The target is an anti-sigma factor antagonist from Umezawaea, possibly a single domain of the protein.

Target sequence: MRTVPGQDFDAERPRLRVHHRVQDGAVVVEAAGDVDMNTAADLEERLATALASDTPVVADLTGVTFLDSSGLSTLVRCHERGLRAGGSLRLVVATRAVSQPLRLTALDGLLDVYPTLEAALAA

The binder is a nanobody, numbered sequentially rather than by an antibody scheme.

Starting sequence: QVQLQESGGGLVQAGGSLRLSCVASGRTEDLLSMVWFRQAPGKERKFVAAIFLGITTYAESVKGRFTISRDNAKNTVHLQMNSLKPEDTAVYYCHSYSFFSDEEYWGKGTQVTVSS

Predicted structure:
Amino acid sequence: MRTVPGQDFDAERPRLRVHHRVQDGAVVVEAAGDVDMNTAADLEERLATALASDTPVVADLTGVTFLDSSGLSTLVRCHERGLRAGGSLRLVVATRAVSQPLRLTALDGLLDVYPTLEAALAA
Amino acid sequence: QVQLQESGGGLVQAGGSLRLSCVASGRTEDLLSMVWFRQAPGKERKFVAAIFLGITTYAESVKGRFTISRDNAKNTVHLQMNSLKPEDTAVYYCHSYSFFSDEEYWGKGTQVTVSS
């Protein structure tokens, strides 16, 4: 688990940025920064909102620099939410920061992982 | 500082059932996933089933026949194997990963042999 000391300037330094857009008939949720116990809820809320429709959702995690057990838990819950809603969640995973936790927990066999946004959108 | 121990393997006829158990001991609080792998003679170790926070995943070759479950109070994961086939013959390994220690843990394995 990665922690950041509590200081006044932490409120001016977002540790996770999440944006979304529609592209090629899918909702693309782009995340950059750390996904940990302090930020995972923000990502989960954005993914859950996108997953409420029956359109495909692509979580572009190429900008994620850190992913711990809280982040993994969020991805698993969102995967299951997508399945229940009749949609899907696809993950773009290109960095070791995300690929290694997925591999070591065997979650890369559960989650729909793609090496590029292009691959995830063409699925 | 985590030890995994499998049990419940044995010889069974095709169509039969076995129930494997994997008991975790030591510092188990940080073990979020428990995974079963199997390795047939001369082949690579292959994924069988995983459980992560109650969410289960299965290899296509076992889906519908095998069921993974976890008893957190006993630090035990079970693999119920039904409708067994000779191709299920392998040593079955229990695996977990700890974020706290950043380490993988493997059991010693238990042999499952399915005769035709």

The target's site is largely helical, including Ser69, Leu72, Ser73, Val76, Arg77, Glu80, Pro101, Leu104, Thr105, Leu107 and Leu110, with Leu67, Asp68 and Ala106 in loops. All structures and outcomes here are computed predictions, not measurements. Each candidate makes swaps in the reference, the best binder so far, and is compared with it.

Q: What does Tyr97→Arg do in CDR3?

A: Predicted binding is much weaker. Tyr97 rests against target Leu104, whereas the arginine candidate has no reliable pose. A flexible, charged side chain probably makes a poor partner for leucine.

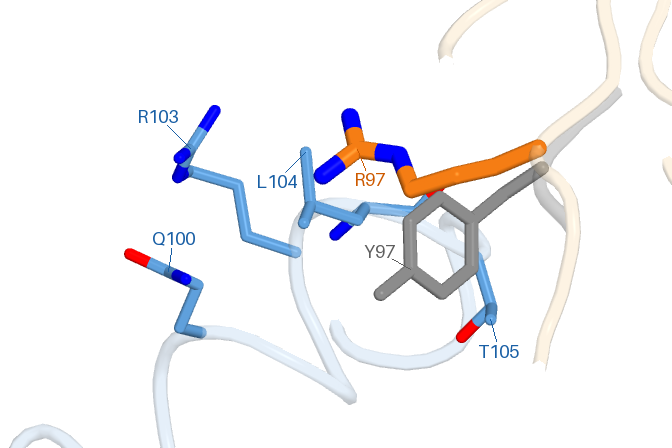
Tyr97→Arg overlaid on the reference pose near target Leu104, with the old side chain gray, the new orange and target residues blue. Throughout, dashed lines are the polar contacts of just the one model drawn; the text counts only contacts that most of the models share.

Q: How does Phe52→Arg in CDR2 fare?

A: It is predicted to be very harmful. Phe52 lies against target Leu72, Ser73, Val76 and Leu107, a mostly hydrophobic patch likely to resist burying a charge. The candidate cannot be placed with confidence.

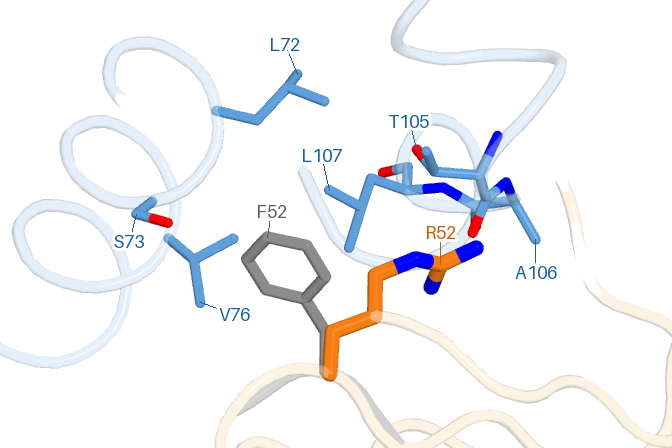
Phe52→Arg overlaid on the reference pose, with target Leu72, Val76 and Leu107.

Q: What about Leu32→Thr + Tyr97→Ser, in CDR1 and CDR3?

A: Predicted affinity decreases sharply. Leu32 touches target Ser69, and Tyr97 touches target Leu104. Smaller, polar replacements may leave both uncovered, but the new pose is uncertain and neither swap can be singled out.

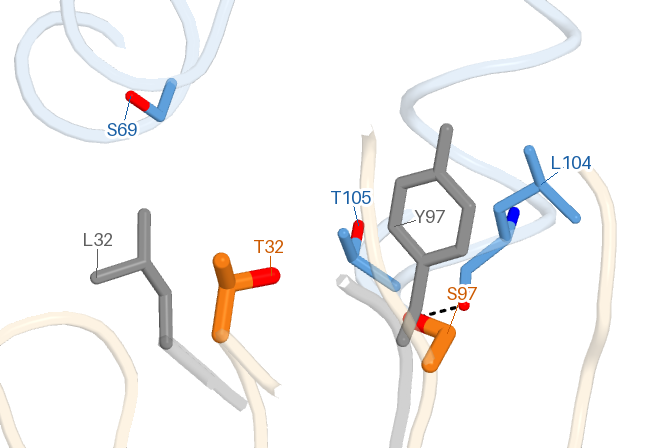
Leu32→Thr + Tyr97→Ser, with target Ser69, Leu104 and Thr105.

Q: What happens with Phe99→Asn in CDR3?

A: The candidate is predicted to bind more weakly. Phe99 spans target Asp68, Ser69, Leu72, Pro101 and Thr105. A small amide presumably cannot replace that broad ring, and no dependable pose emerges.

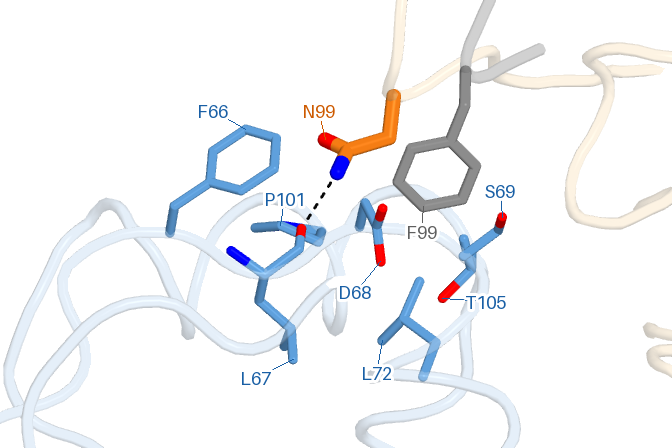
Phe99→Asn, with target Asp68, Ser69, Leu72, Pro101 and Thr105.

Q: And Ser33→Tyr + Glu104→Lys, in CDR1 and CDR3?

A: The pair is predicted to impair binding greatly. Binder Ser33 sits against target Thr105, and binder Glu104 against target Leu104. Crowding at 33 or charge reversal at 104 could be responsible, but the binding geometry is unresolved.

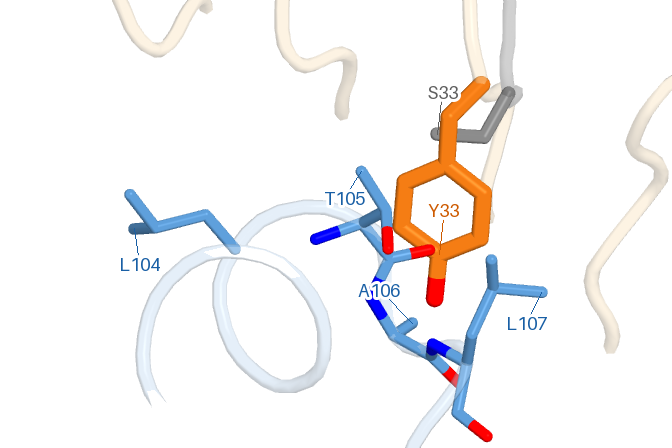
Ser33→Tyr overlaid on the reference pose, with target Leu104, Thr105 and Ala106.

Q: What follows from Thr57→Tyr in CDR2?

A: Predicted binding is much stronger. Threonine reaches only target Leu110. Tyrosine keeps that contact, extends to Ala106 and Leu107, and hydrogen-bonds to the backbone of Thr105. Its ring appears to cover hydrophobic surface that threonine leaves open. This candidate becomes the reference.

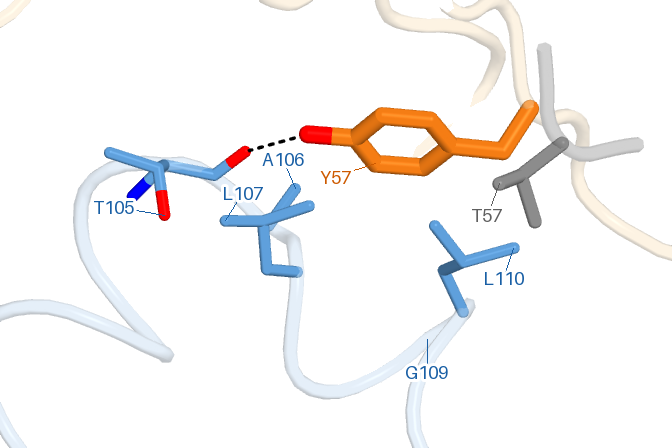
Thr57→Tyr, with target Thr105, Ala106, Leu107 and Leu110.

Q: With Tyr57 in place, how does Phe52→Arg fare?

A: Predicted affinity again decreases steeply. Phe52 now touches target Thr105 as well as its earlier partners, and arginine still yields no trustworthy pose. Tyr57 apparently cannot compensate for losing this ring.

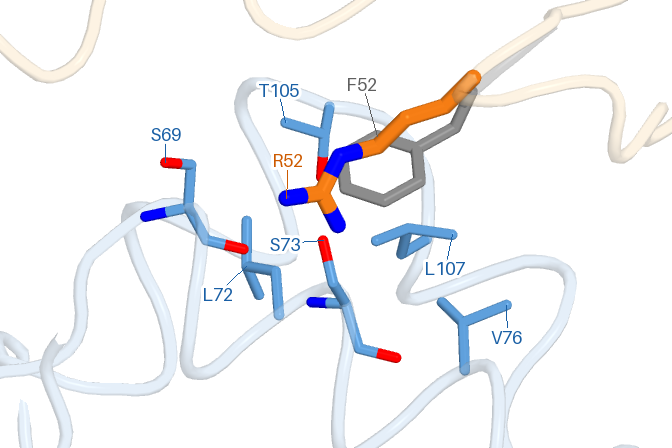
Phe52→Arg overlaid on the reference pose, with target Leu72, Val76, Thr105 and Leu107.

Q: What does Ile55→Arg do in CDR2?

A: It is predicted to impair binding severely. Ile55 leans on target Val76, which probably prefers a compact, nonpolar neighbor. Although target Glu80 offers an opposite charge nearby, the arginine candidate finds no convincing placement.

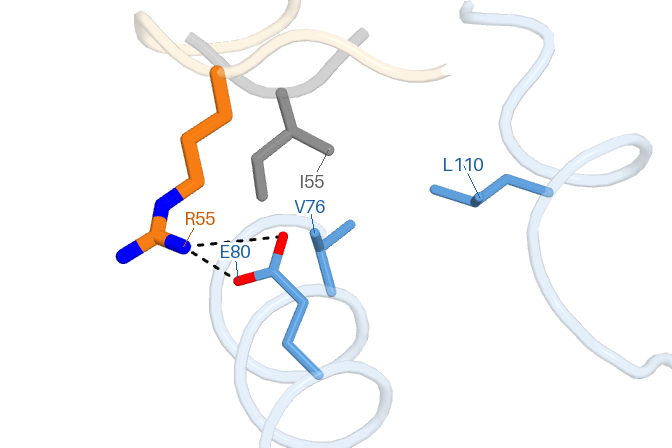
Ile55→Arg, with target Val76, Glu80 and Leu110.

Q: What about Tyr57→Asn + Glu103→Val, in CDR2 and CDR3?

A: Predicted binding is weaker. Asn57 retains target Leu110 but loses Ala106, Leu107 and the hydrogen bond to Thr105. Binder position 103 makes no lasting contact before or after. The missing ring is a plausible cause, though this pair does not isolate it.

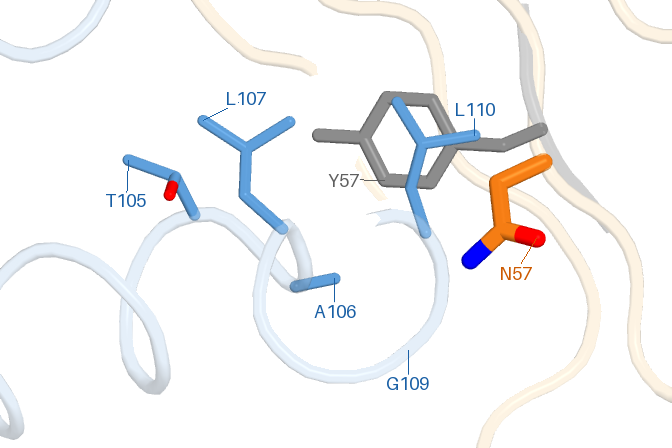
Tyr57→Asn, with target Thr105, Ala106, Leu107 and Leu110.

Q: And Tyr57→Asn + Tyr97→Phe?

A: This candidate is predicted to bind far more weakly. Asn57 again keeps only target Leu110, while Phe97 meets target Leu104 just as tyrosine does. The contacts do not explain why this pair falls further than the previous one.

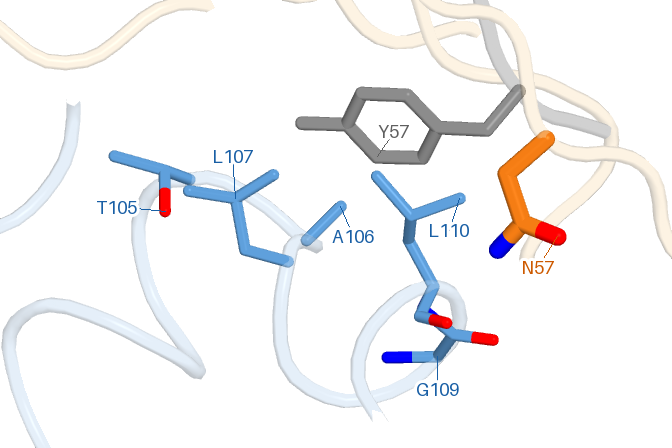
Tyr57→Asn, with target Thr105, Leu107 and Leu110.

Q: What comes of Leu53→Asp + Ile55→Val in CDR2?

A: Predicted affinity increases. Leu53 only grazes target Ser73, whereas aspartate hydrogen-bonds to it. The smaller Val55 preserves the contact with target Val76. A carboxylate plausibly suits the serine hydroxyl, but the credit belongs to the pair. Both swaps join Tyr57 in the new reference.

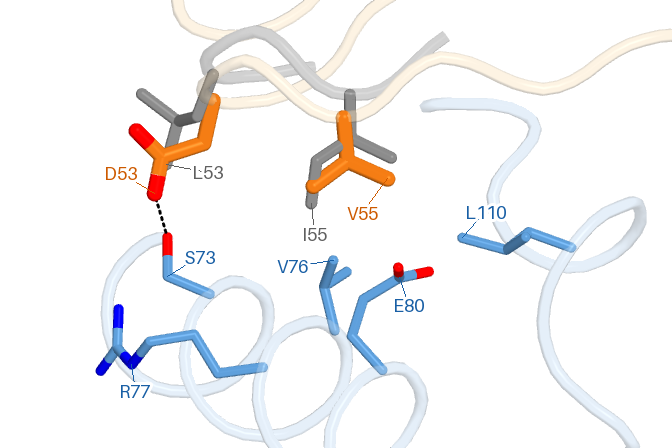
Leu53→Asp + Ile55→Val, with target Ser73, Val76 and Arg77.

Q: How does Ser33→Thr in CDR1 fare?

A: It is predicted to be harmful. Threonine still touches target Thr105, but binder Val35 loses target Ala106 and binder Phe52 loses Thr105. The added methyl may push neighboring surfaces apart, suggesting a tight space.

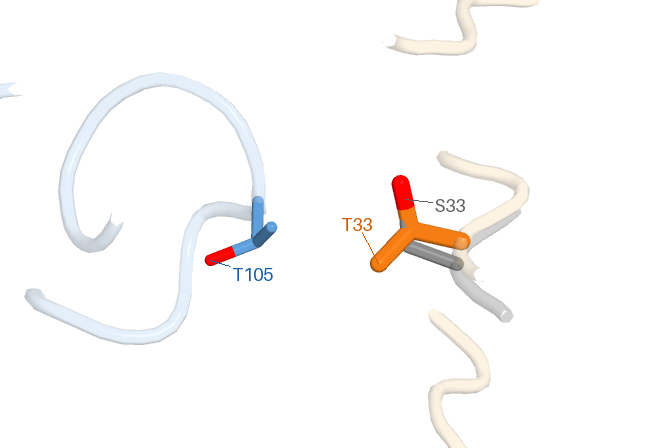
Ser33→Thr, with target Thr105.

Q: What does the return swap Tyr57→Thr do?

A: Predicted binding is far weaker. Threonine holds on to target Leu110 alone, giving up Ala106, Leu107 and the bond to the Thr105 backbone. Tyrosine's contribution thus appears to remain large alongside Asp53 and Val55.

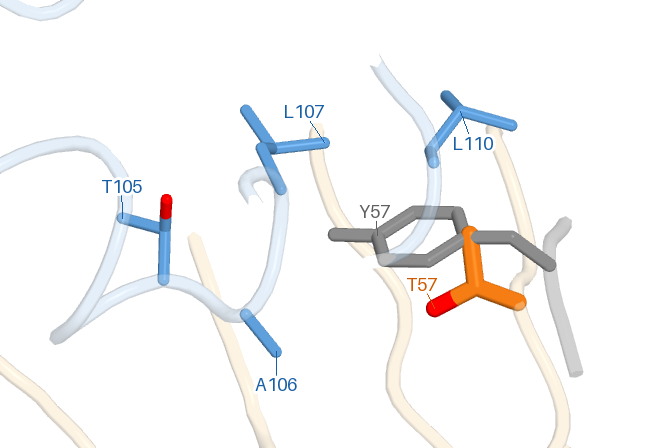
Tyr57→Thr, with target Thr105, Ala106, Leu107 and Leu110.

Q: And Tyr57→Phe?

A: It is predicted to be harmless, with no clear gain, so the reference keeps tyrosine. Phenylalanine loses the hydrogen bond and target Ala106, keeps Leu107 and Leu110, and adds Val76, His79 and Leu111. Elsewhere, binder Asp53 forms a salt bridge with target Arg77, binder Val55 reaches target Glu80, and the binder's framework Phe47 shifts from target Ala106 to Leu110. The ring seems to matter more than the hydroxyl, although these new contacts may offset the lost bond.

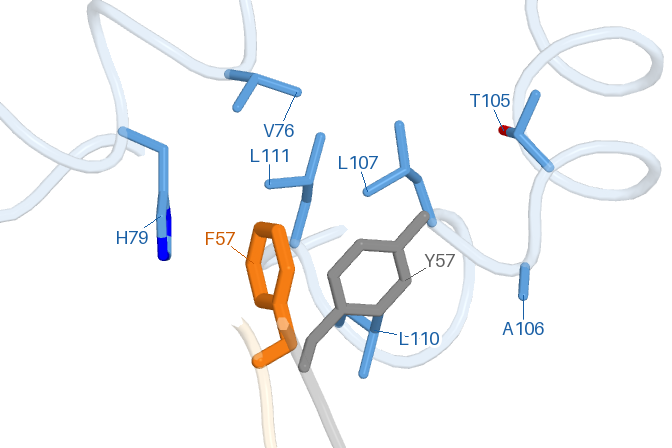
Tyr57→Phe, with target Val76, His79, Leu107, Leu110 and Leu111.

Q: What happens with Leu32→Asp + Met34→Ala in CDR1?

A: Together they are predicted to be very harmful. Leu32 brushes target Ser69 and Ser73, aspartate brushes only Ser69, and position 34 has no stable target contact either way. Binder Asp53 gains packing against both serines and Val55 moves from target Val76 to Ser73, while binder Ser33 and Val35 lose target Thr105 and Ala106. Methionine at 34 typically points into a nanobody's core, so shrinking it may reshape the loop, but either swap could be responsible.

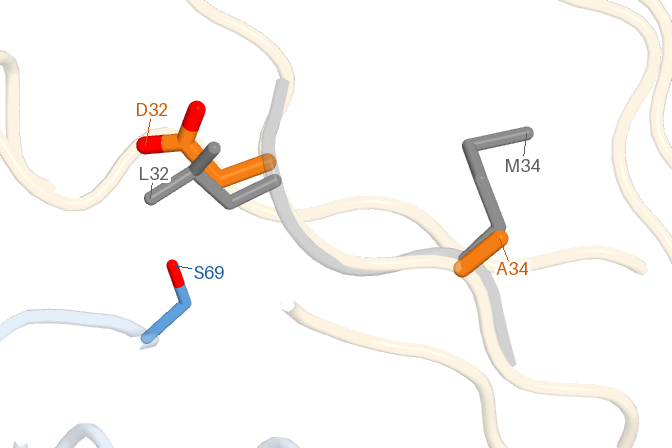
Leu32→Asp + Met34→Ala near target Ser69, with the reference binder overlaid on the new pose.

Q: What about Ala50→Arg in CDR2?

A: Predicted affinity decreases greatly. Ala50 makes only glancing contact with target Thr105, yet the arginine candidate has no credible pose. There is probably too little room here for a long, charged side chain.

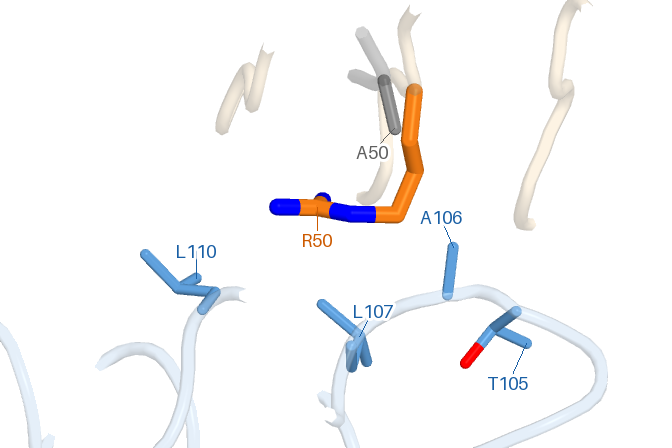
Ala50→Arg, with target Thr105, Ala106, Leu107 and Leu110.

The best design overall carries Leu53→Asp + Ile55→Val + Thr57→Tyr. Its interface is confidently modelled, and it is predicted to bind much more tightly than the starting nanobody.

Final sequence: QVQLQESGGGLVQAGGSLRLSCVASGRTEDLLSMVWFRQAPGKERKFVAAIFDGVTYYAESVKGRFTISRDNAKNTVHLQMNSLKPEDTAVYYCHSYSFFSDEEYWGKGTQVTVSS

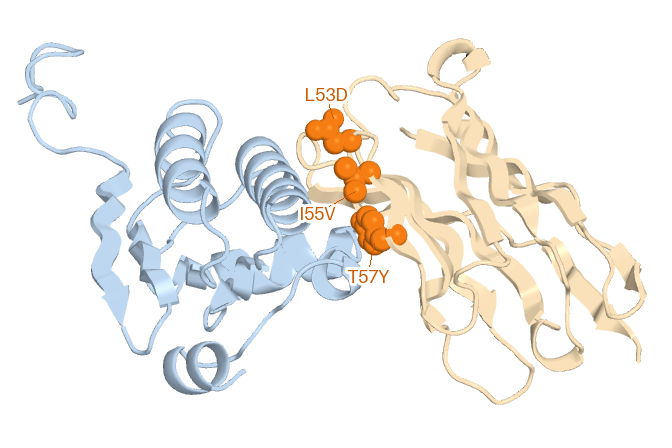
The final complex, with the target pale blue, the binder pale orange and the changed side chains as orange spheres.

For this target, the predictions favor aromatic rings over its hydrophobic surface: binder Phe52 on target Leu72, Val76 and Leu107, Phe99 on Leu72 and Pro101, Tyr97 on Leu104, and tyrosine or phenylalanine at 57 on Leu107 and Leu110. They also favor, as a pair, binder Asp53 hydrogen-bonding to target Ser73 and a compact, nonpolar Val55 against target Val76. Near target Thr105, binder Ser33 and Ala50 appear best kept small. The swaps to avoid, by these predictions, are arginine at binder positions 50, 52, 55 or 97, added bulk at 33, and small polar residues in place of the rings.